# Nanobody mutations against an archaeal Lrp/AsnC family regulator

Target, an Lrp/AsnC family transcriptional regulator from Euryarchaeota (possibly one domain of it): MNEKDEYIIEKLLNNAKTPKTEIAKELGITEAAVRKRIKQMEDKGIILGYRAIVDWRKINRMNAFTGLDVNPENLLEVLNTLKEIEEVKAAYLTSGDHDILVEMICKDVDQLEEIHKRLAELPGVKRVCPSIVVSIAELK
Starting nanobody, the first parent: QVQLQESGGGLVQAGGSLRLSCAVSGIDVEFNIMYWYRQAPGKQRELVAIIWPLGRTHYADSAKGRFTISRDNTKNTVYLQMDNLKPEDTAVYYCNALTPRGDYWGQGTQVTVSS

The two are predicted to dock like this:
Amino acid sequence: MNEKDEYIIEKLLNNAKTPKTEIAKELGITEAAVRKRIKQMEDKGIILGYRAIVDWRKINRMNAFTGLDVNPENLLEVLNTLKEIEEVKAAYLTSGDHDILVEMICKDVDQLEEIHKRLAELPGVKRVCPSIVVSIAELK
Amino acid sequence: QVQLQESGGGLVQAGGSLRLSCAVSGIDVEFNIMYWYRQAPGKQRELVAIIWPLGRTHYADSAKGRFTISRDNTKNTVYLQMDNLKPEDTAVYYCNALTPRGDYWGQGTQVTVSS
């Protein structure tokens, strides 16, 4: 990871729609070189993907960040099950009160409750601790 | 492009020791949860040990006190040090990584502990 790659990441952090031509001009390299560097970071798993950050309540969807406490013996199985749930958009391995923090987008509260029940029934899941997003107070 | 390759298995007398290695390419062992599993003939695959990106470890009850999971980030390799081996430790041992891009398994290395 070099200085140009770090600059690109910072521009994308601030605005993922920043034109590649603008980044190229600021770095003194070609747009093709910027695209190549971005592709390389994607291939290496440094940049994992792109998603719009949406206030889901404004379009009648539910967004939750749900903590899971999991028996280590079942961790792999739980993580693989989370991959199969369409409404799960990310699963973060965390330190602290929970083992996994699960980001979910659901169509309504009933679907969210159904998924939470399903997660609670998985072997090795000791607690399911939902945090429902009611609004986004700050986005930089 | 992700590959995990186990080595270091073999035949050993009860009470002996072995060190398994899992050489990894395509992902970094430092940033992923790495697992050792084992499967004895006629039994289900079972967890042996886990190492988390920040260094936390966990051991199955059958392994506690006898086995040690570790890694060398510069060699991109995960290890399982197995001490005081018992005949019931006889199994194929598998290295595993779960990443955002996939669930990856090695082909396994045979450990046989004779009495």
């Amino acid at each position: 990871m070099n200085e140009k790659d770090e600059y690109i990441i910072e521009k994308l952090l601030n605005n993922a729609k920043t034109p590649k031509t603008e980044i190229a001009k600021e770095l003194g390299i070609t747009e093709a070189a910027v695209r190549k560097r971005i592709k390389q970071m994607e291939d290496k798993g440094i940049i994992l993907g792109y998603r719009a950050i949406v206030d889901w309540r404004k379009i009648n969807r539910m967004n939750a960040f749900t903590g899971l406490d999991v028996n280590p013996e079942n961790l792999l199985e739980v993580l693989n099950t989370l991959k199969e749930i369409e409404e799960v958009k990310a699963a973060y391995l965390t330190s602290g009160d929970h083992d996994i923090l699960v980001e979910m987008i659901c169509k309504d509260v009933d679907q969210l409750e159904e998924i939470h029940k399903r997660l609670a029934e998985l072997p090795g899941v000791k607690r399911v601790c939902p945090s429902i997003v009611v609004s986004i107070a700050e986005l930089k | 492009q992700v590959q995990l390759q186990e080595s270091g298995g073999g035949l050993v007398q009860a009470g002996g020791s072995l060190r398994l290695s899992c050489a990894v390419s395509g992902i970094d062992v430092e940033f992923n949860i790495m697992y050792w599993y084992r499967q004895a003939p006629g039994k289900q695959r079972e967890l042996v040990a886990i190492i988390w990106p920040l260094g936390r470890t966990h051991y199955a009850d059958s392994a506690k006190g006898r086995f040690t999971i570790s890694r060398d980030n510069t060699k991109n390799t995960v290890y399982l040090q197995m001490d005081n081996l018992k005949p019931e430790d006889t199994a194929v041992y598998y290295c595993n990584a779960l990443t955002p891009r996939g669930d990856y398994w090695g082909q396994g290395t045979q450990v046989t502990v004779s009495s």

## The site and the first parent

What does the nanobody face? Leucines L75, L76 and L79 form a greasy patch on the target's helices. Around it lie P72, E73, N80 and K83, with L48, L93 and D99 nearby. Proteins of this family bind DNA and regulate transcription.

How does the parent sit there? In CDR1, I33 packs on target L93 and Y35 on L76. In CDR2, I50 and H58 pack on P72, W52 packs on L75, H58 also hydrogen-bonds to E73, and R56 forms a salt bridge with D99. In CDR3, L98 rests on L76, L79 and K83, the backbone of T99 hydrogen-bonds to K83, P100 packs on L48, and D103 hydrogen-bonds to N80. Framework residues Y37, L47 and W105 add packing on L76 and E73.

Binder residues are numbered straight along the chain, not by an antibody scheme. Structures and outcomes alike are computed; nobody has tested any of these effects in the laboratory.

## H58R

What does a variant gain or lose when the CDR2 histidine at position 58 becomes arginine?

Prediction: H58R is predicted to be strongly damaging, and the parent stays. H58 packs on target P72 and hydrogen-bonds to E73; with R58 the model finds no reliable placement for the nanobody. Arginine could in principle pair with acidic E73, so charge alone does not explain the loss. A likely reason is that its flexible chain replaces a flat ring against the proline.

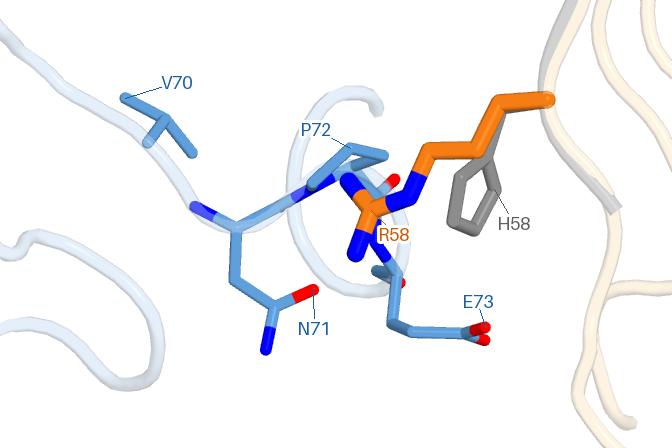
H58R laid onto the earlier design's pose, with the old side chain in gray, the new one in orange and target residues V70, N71, P72 and E73 in blue. Dashes in these pictures mark polar contacts in a single prediction; the text follows the consensus of the predictions, so the two can differ.

## T99Q

What if T99, in CDR3, becomes the longer, polar glutamine?

Prediction: computed binding goes down sharply with T99Q, so the parent is kept. The threonine's recorded contact is a hydrogen bond from its backbone to target K83, and the variant has no dependable pose in which to keep it. Since glutamine has a backbone too, the contacts do not explain why this mutation costs so much.

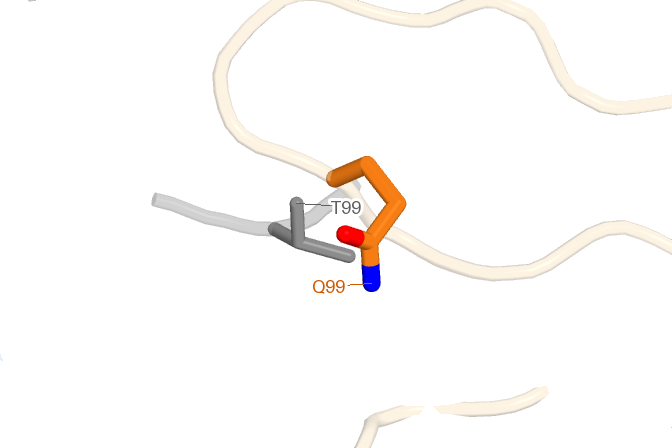
T99Q, with no target residue close enough to be drawn.

## Y35R

How does the site respond when the CDR1 tyrosine at position 35 becomes arginine?

Prediction: Y35R is computed to be highly unfavorable, and the parent is unchanged. Y35 packs on target L76, in the leucine patch. With R35, the predicted arrangement is no longer trustworthy. The probable problem is a positive charge placed where the target offers mostly greasy surface.

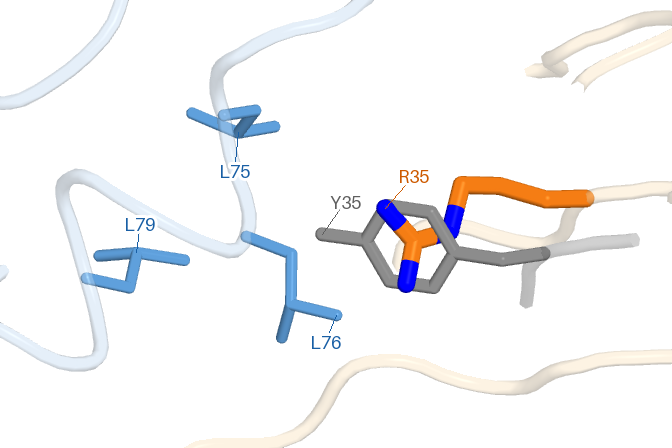
Y35R, with target residues L75, L76 and L79.

## R56F, H58D and L98V

What happens when three mutations arrive together: R56F and H58D in CDR2, and L98V in CDR3?

Prediction: the triple variant is predicted to bind far more weakly, and it is set aside. In the parent, R56 pairs with target D99, H58 touches P72 and E73, and L98 covers L76, L79 and K83. None of these contacts can be relied on in the variant. H58D does bring a negative charge towards acidic E73, which probably does not help, but the trial cannot divide the blame among the three.

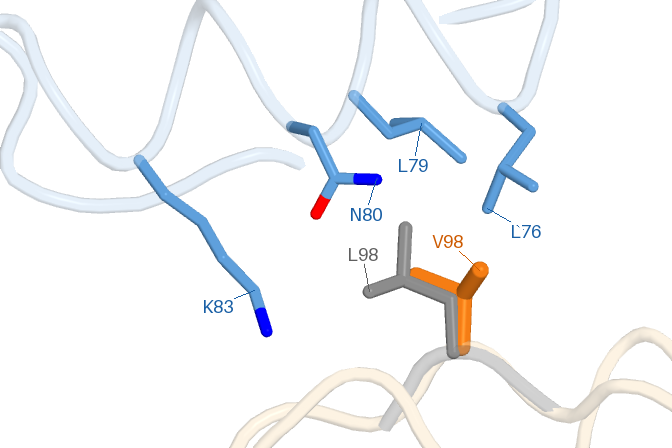
L98V from the triple variant, laid onto the earlier design's pose, with target residues L76, L79, N80 and K83.

## R56F

And R56F by itself, trading the CDR2 arginine for a phenylalanine?

Prediction: R56F alone is predicted to be severely damaging, and the parent remains. R56 makes a salt bridge with target D99, and phenylalanine has no charge with which to replace it. The model also loses its confident placement of the whole nanobody. Losing the charge pair is the simplest explanation, though it remains an inference.

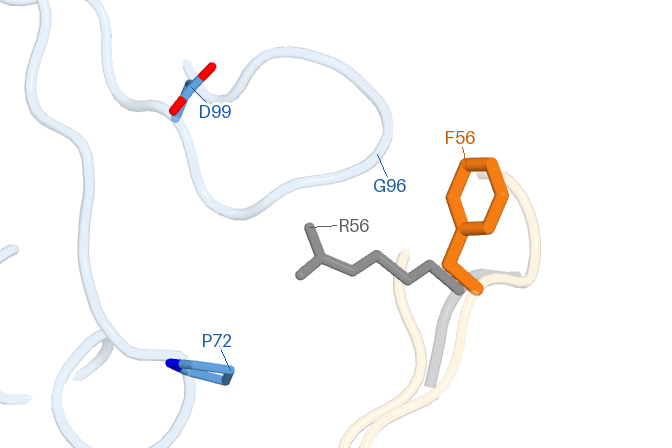
R56F, with target residues P72, G96 and D99.

## L98F

Can a CDR3 leucine at position 98 be exchanged for the larger, aromatic phenylalanine?

Prediction: L98F is predicted to be advantageous, and this variant becomes the new parent. L98 already packs on target L76, L79 and K83; F98 keeps all three and adds N80. The larger ring probably covers more of the greasy patch.

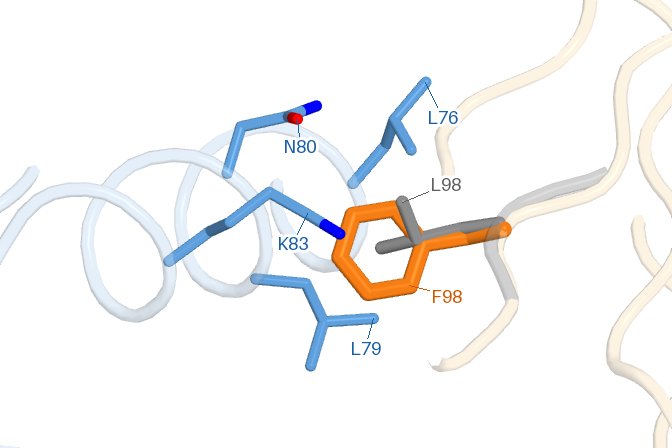
L98F, with target residues L76, L79, N80 and K83.

## H58N

With F98 in place, what does asparagine do at position 58?

Prediction: the computed effect of H58N is heavily unfavorable, so the parent holds. H58 packs on target P72 and hydrogen-bonds to E73, whereas N58 leaves the model without a settled pose. Asparagine can still form hydrogen bonds, but it is small and has no ring, so the lost packing on the proline may matter most.

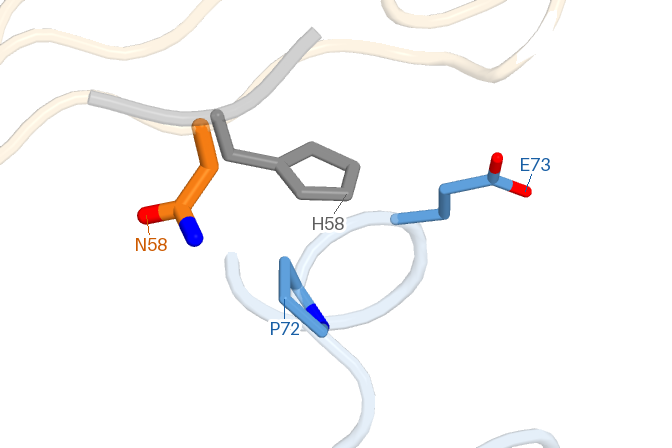
H58N, with target residues P72 and E73.

## H58Y

What if the same histidine becomes tyrosine, which has both a ring and a hydroxyl?

Prediction: H58Y is predicted to be tolerated, with computed binding about level, and the parent is not replaced. Y58 keeps the packing on target P72 and the hydrogen bond to E73, and it also packs on E73. Elsewhere, the side chain of R101 gains a hydrogen bond to the backbone of D43. Tyrosine seems to do histidine's job here, without a clear gain.

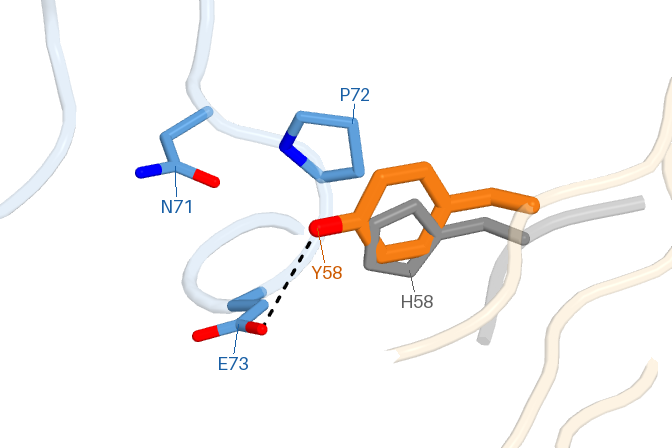
H58Y, with target residues N71, P72 and E73.

## F31Y, I33L and H58Y

What if H58Y is joined by two CDR1 mutations, F31Y and I33L?

Prediction: this triple variant is predicted to bind more tightly, and it becomes the parent. L33 packs on target L75 as well as L93, where I33 reached only L93. Y58 makes the same contacts as in the single mutation, while position 31 has no steady target contact before or after. The R101 hydrogen bond to the backbone of E42 disappears. As H58Y alone was neutral, the gain seems to need the CDR1 changes, but F31Y and I33L are not separated.

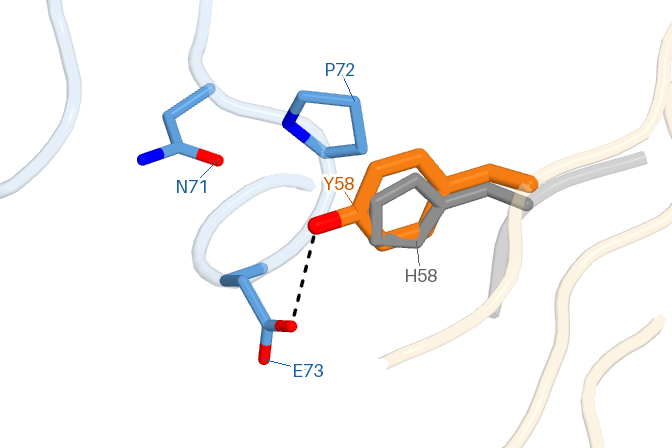
H58Y from the triple variant, with target residues N71, P72 and E73.

## L33I, W52L and T99L

What follows from returning position 33 to isoleucine while W52 in CDR2 and T99 in CDR3 both become leucine?

Prediction: computed binding falls steeply for this combination, and the parent stays. L33 packs on target L75 and L93, W52 packs on L75, and the T99 backbone bonds to K83; the variant supports none of these with confidence. Isoleucine at 33 was acceptable in earlier parents, so L33I alone is a less likely cause. W52L gives up a large aromatic surface, but no single mutation can be blamed.

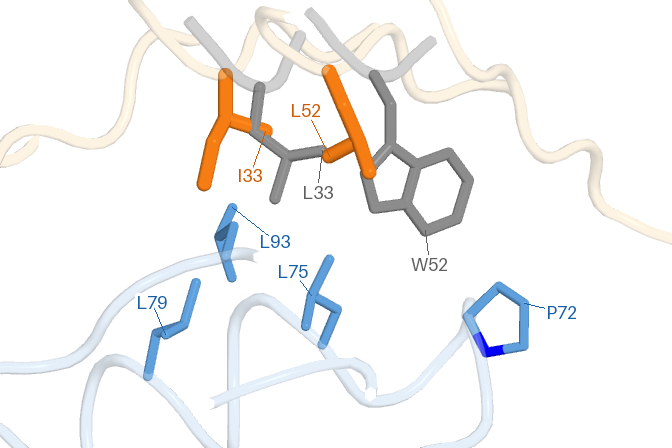
L33I and W52L from the triple variant, with target residues P72, L75, L79 and L93.

## R56K

Does it matter which positively charged residue sits at position 56?

Prediction: R56K is predicted to be tolerated, leaving computed binding essentially level, and the parent is retained. In this parent, R56 only grazes target P72 and D99, and K56 makes no steady contact. With so little contact to lose, and the positive charge kept, a neutral result is unsurprising.

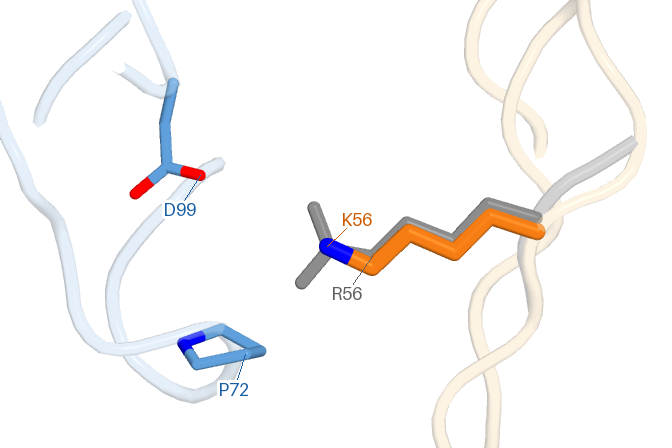
R56K, with target residues P72 and D99.

## G102A

What does one added methyl group do at G102, in CDR3?

Prediction: G102A is computed to be neutral, and the parent is kept. Both glycine and alanine make only marginal contact with target K83. Around them, the side chain of R101 regains its hydrogen bond to the backbone of E42, while F98 stops packing on N80. These small changes may offset each other.

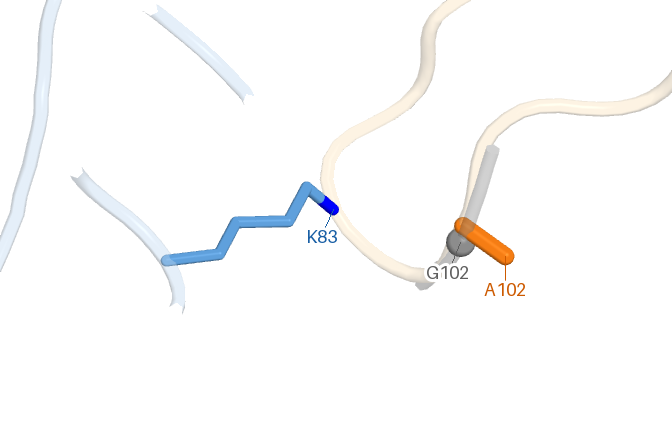
G102A, with target residue K83.

## R56F in the newer parent

R56F was first tried on the starting design. What does it do now, with the parent changed around it?

Prediction: the mutation is predicted to be damaging, though less drastically than before, and the parent stands. R56 has only slight contact with target P72 and D99, and F56 has no steady contact at all. Lysine was tolerated here, so the missing positive charge near acidic D99 is a reasonable suspect.

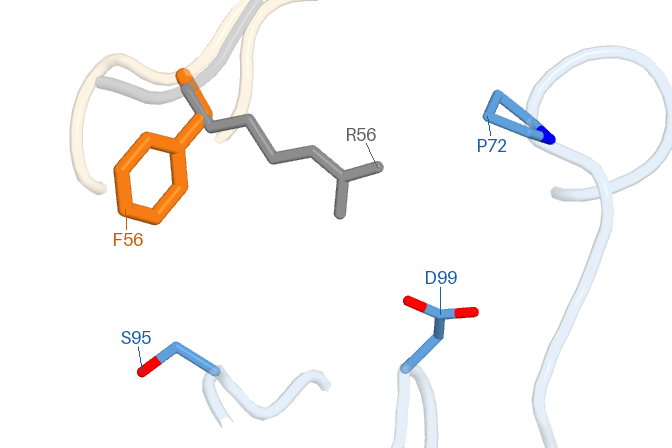
R56F in the newer parent, with target residues P72, S95 and D99.

## I50T

What if I50, in CDR2, becomes the smaller, more polar threonine?

Prediction: I50T is predicted to be very damaging, and the parent remains. I50 packs on target P72; with T50 the modelled complex loses its confident pose. Threonine probably offers too little greasy surface to the proline.

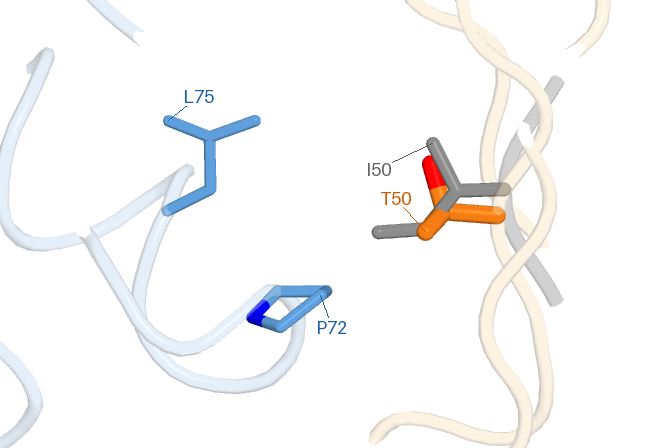
I50T, with target residues P72 and L75.

## Y35F

What changes when Y35 loses only its hydroxyl and becomes phenylalanine?

Prediction: Y35F is computed to be favorable, and it becomes the parent. Y35 packs on target L76 and its side chain hydrogen-bonds to that residue's backbone. F35 gives up the hydrogen bond and keeps the packing. The likely reading is that a fully greasy ring suits this leucine-rich surface better than one carrying a polar group.

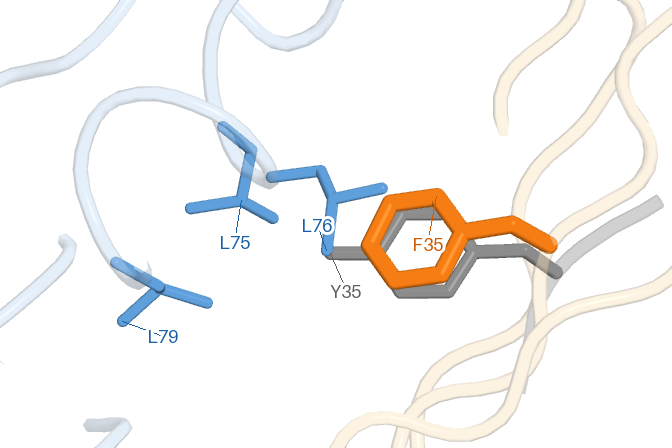
Y35F, with target residues L75, L76 and L79.

## The final design

Which variant ends as the overall best? It is the last parent, carrying F31Y, I33L, Y35F, H58Y and L98F, and it is predicted to bind far more tightly than the starting design.

Final nanobody: QVQLQESGGGLVQAGGSLRLSCAVSGIDVEYNLMFWYRQAPGKQRELVAIIWPLGRTYYADSAKGRFTISRDNTKNTVYLQMDNLKPEDTAVYYCNAFTPRGDYWGQGTQVTVSS

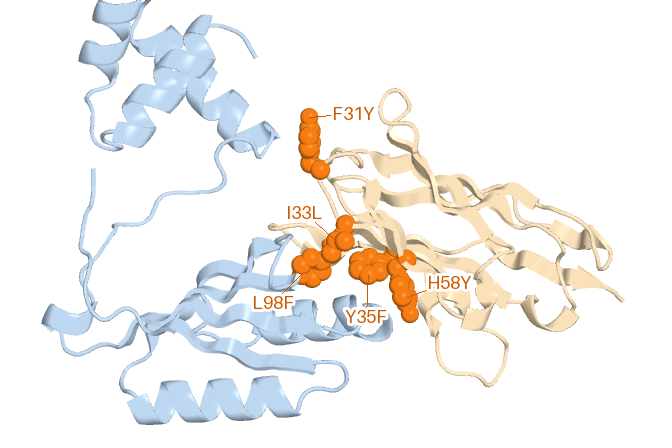
The whole final complex, with the target in pale blue, the binder in pale orange and the side chains that differ from the start as orange spheres.

## What this target wants from a binder

Which positions carry the interface? The predictions favor greasy and aromatic side chains over the target's leucines. At position 98, phenylalanine is better than leucine. At 35, phenylalanine is better than tyrosine, and arginine is strongly disfavored. Leucine at 33 came with a gain, but only alongside other mutations.

What suits P72 and E73? Position 58 favors a ring that can also hydrogen-bond: histidine and tyrosine work, while arginine and asparagine fail, as does aspartate within a combination. Position 50 favors greasy isoleucine over threonine. W52 is best kept, although its replacement was tested only in company.

Where does charge help? Position 56, near D99, accepts arginine or lysine but not phenylalanine, even when its direct contacts look slight.

What should be left alone? T99 is best kept: glutamine is predicted to be very damaging, for reasons the contacts do not show, and leucine appeared only in a failed combination. G102 has room for alanine, but gains nothing from it.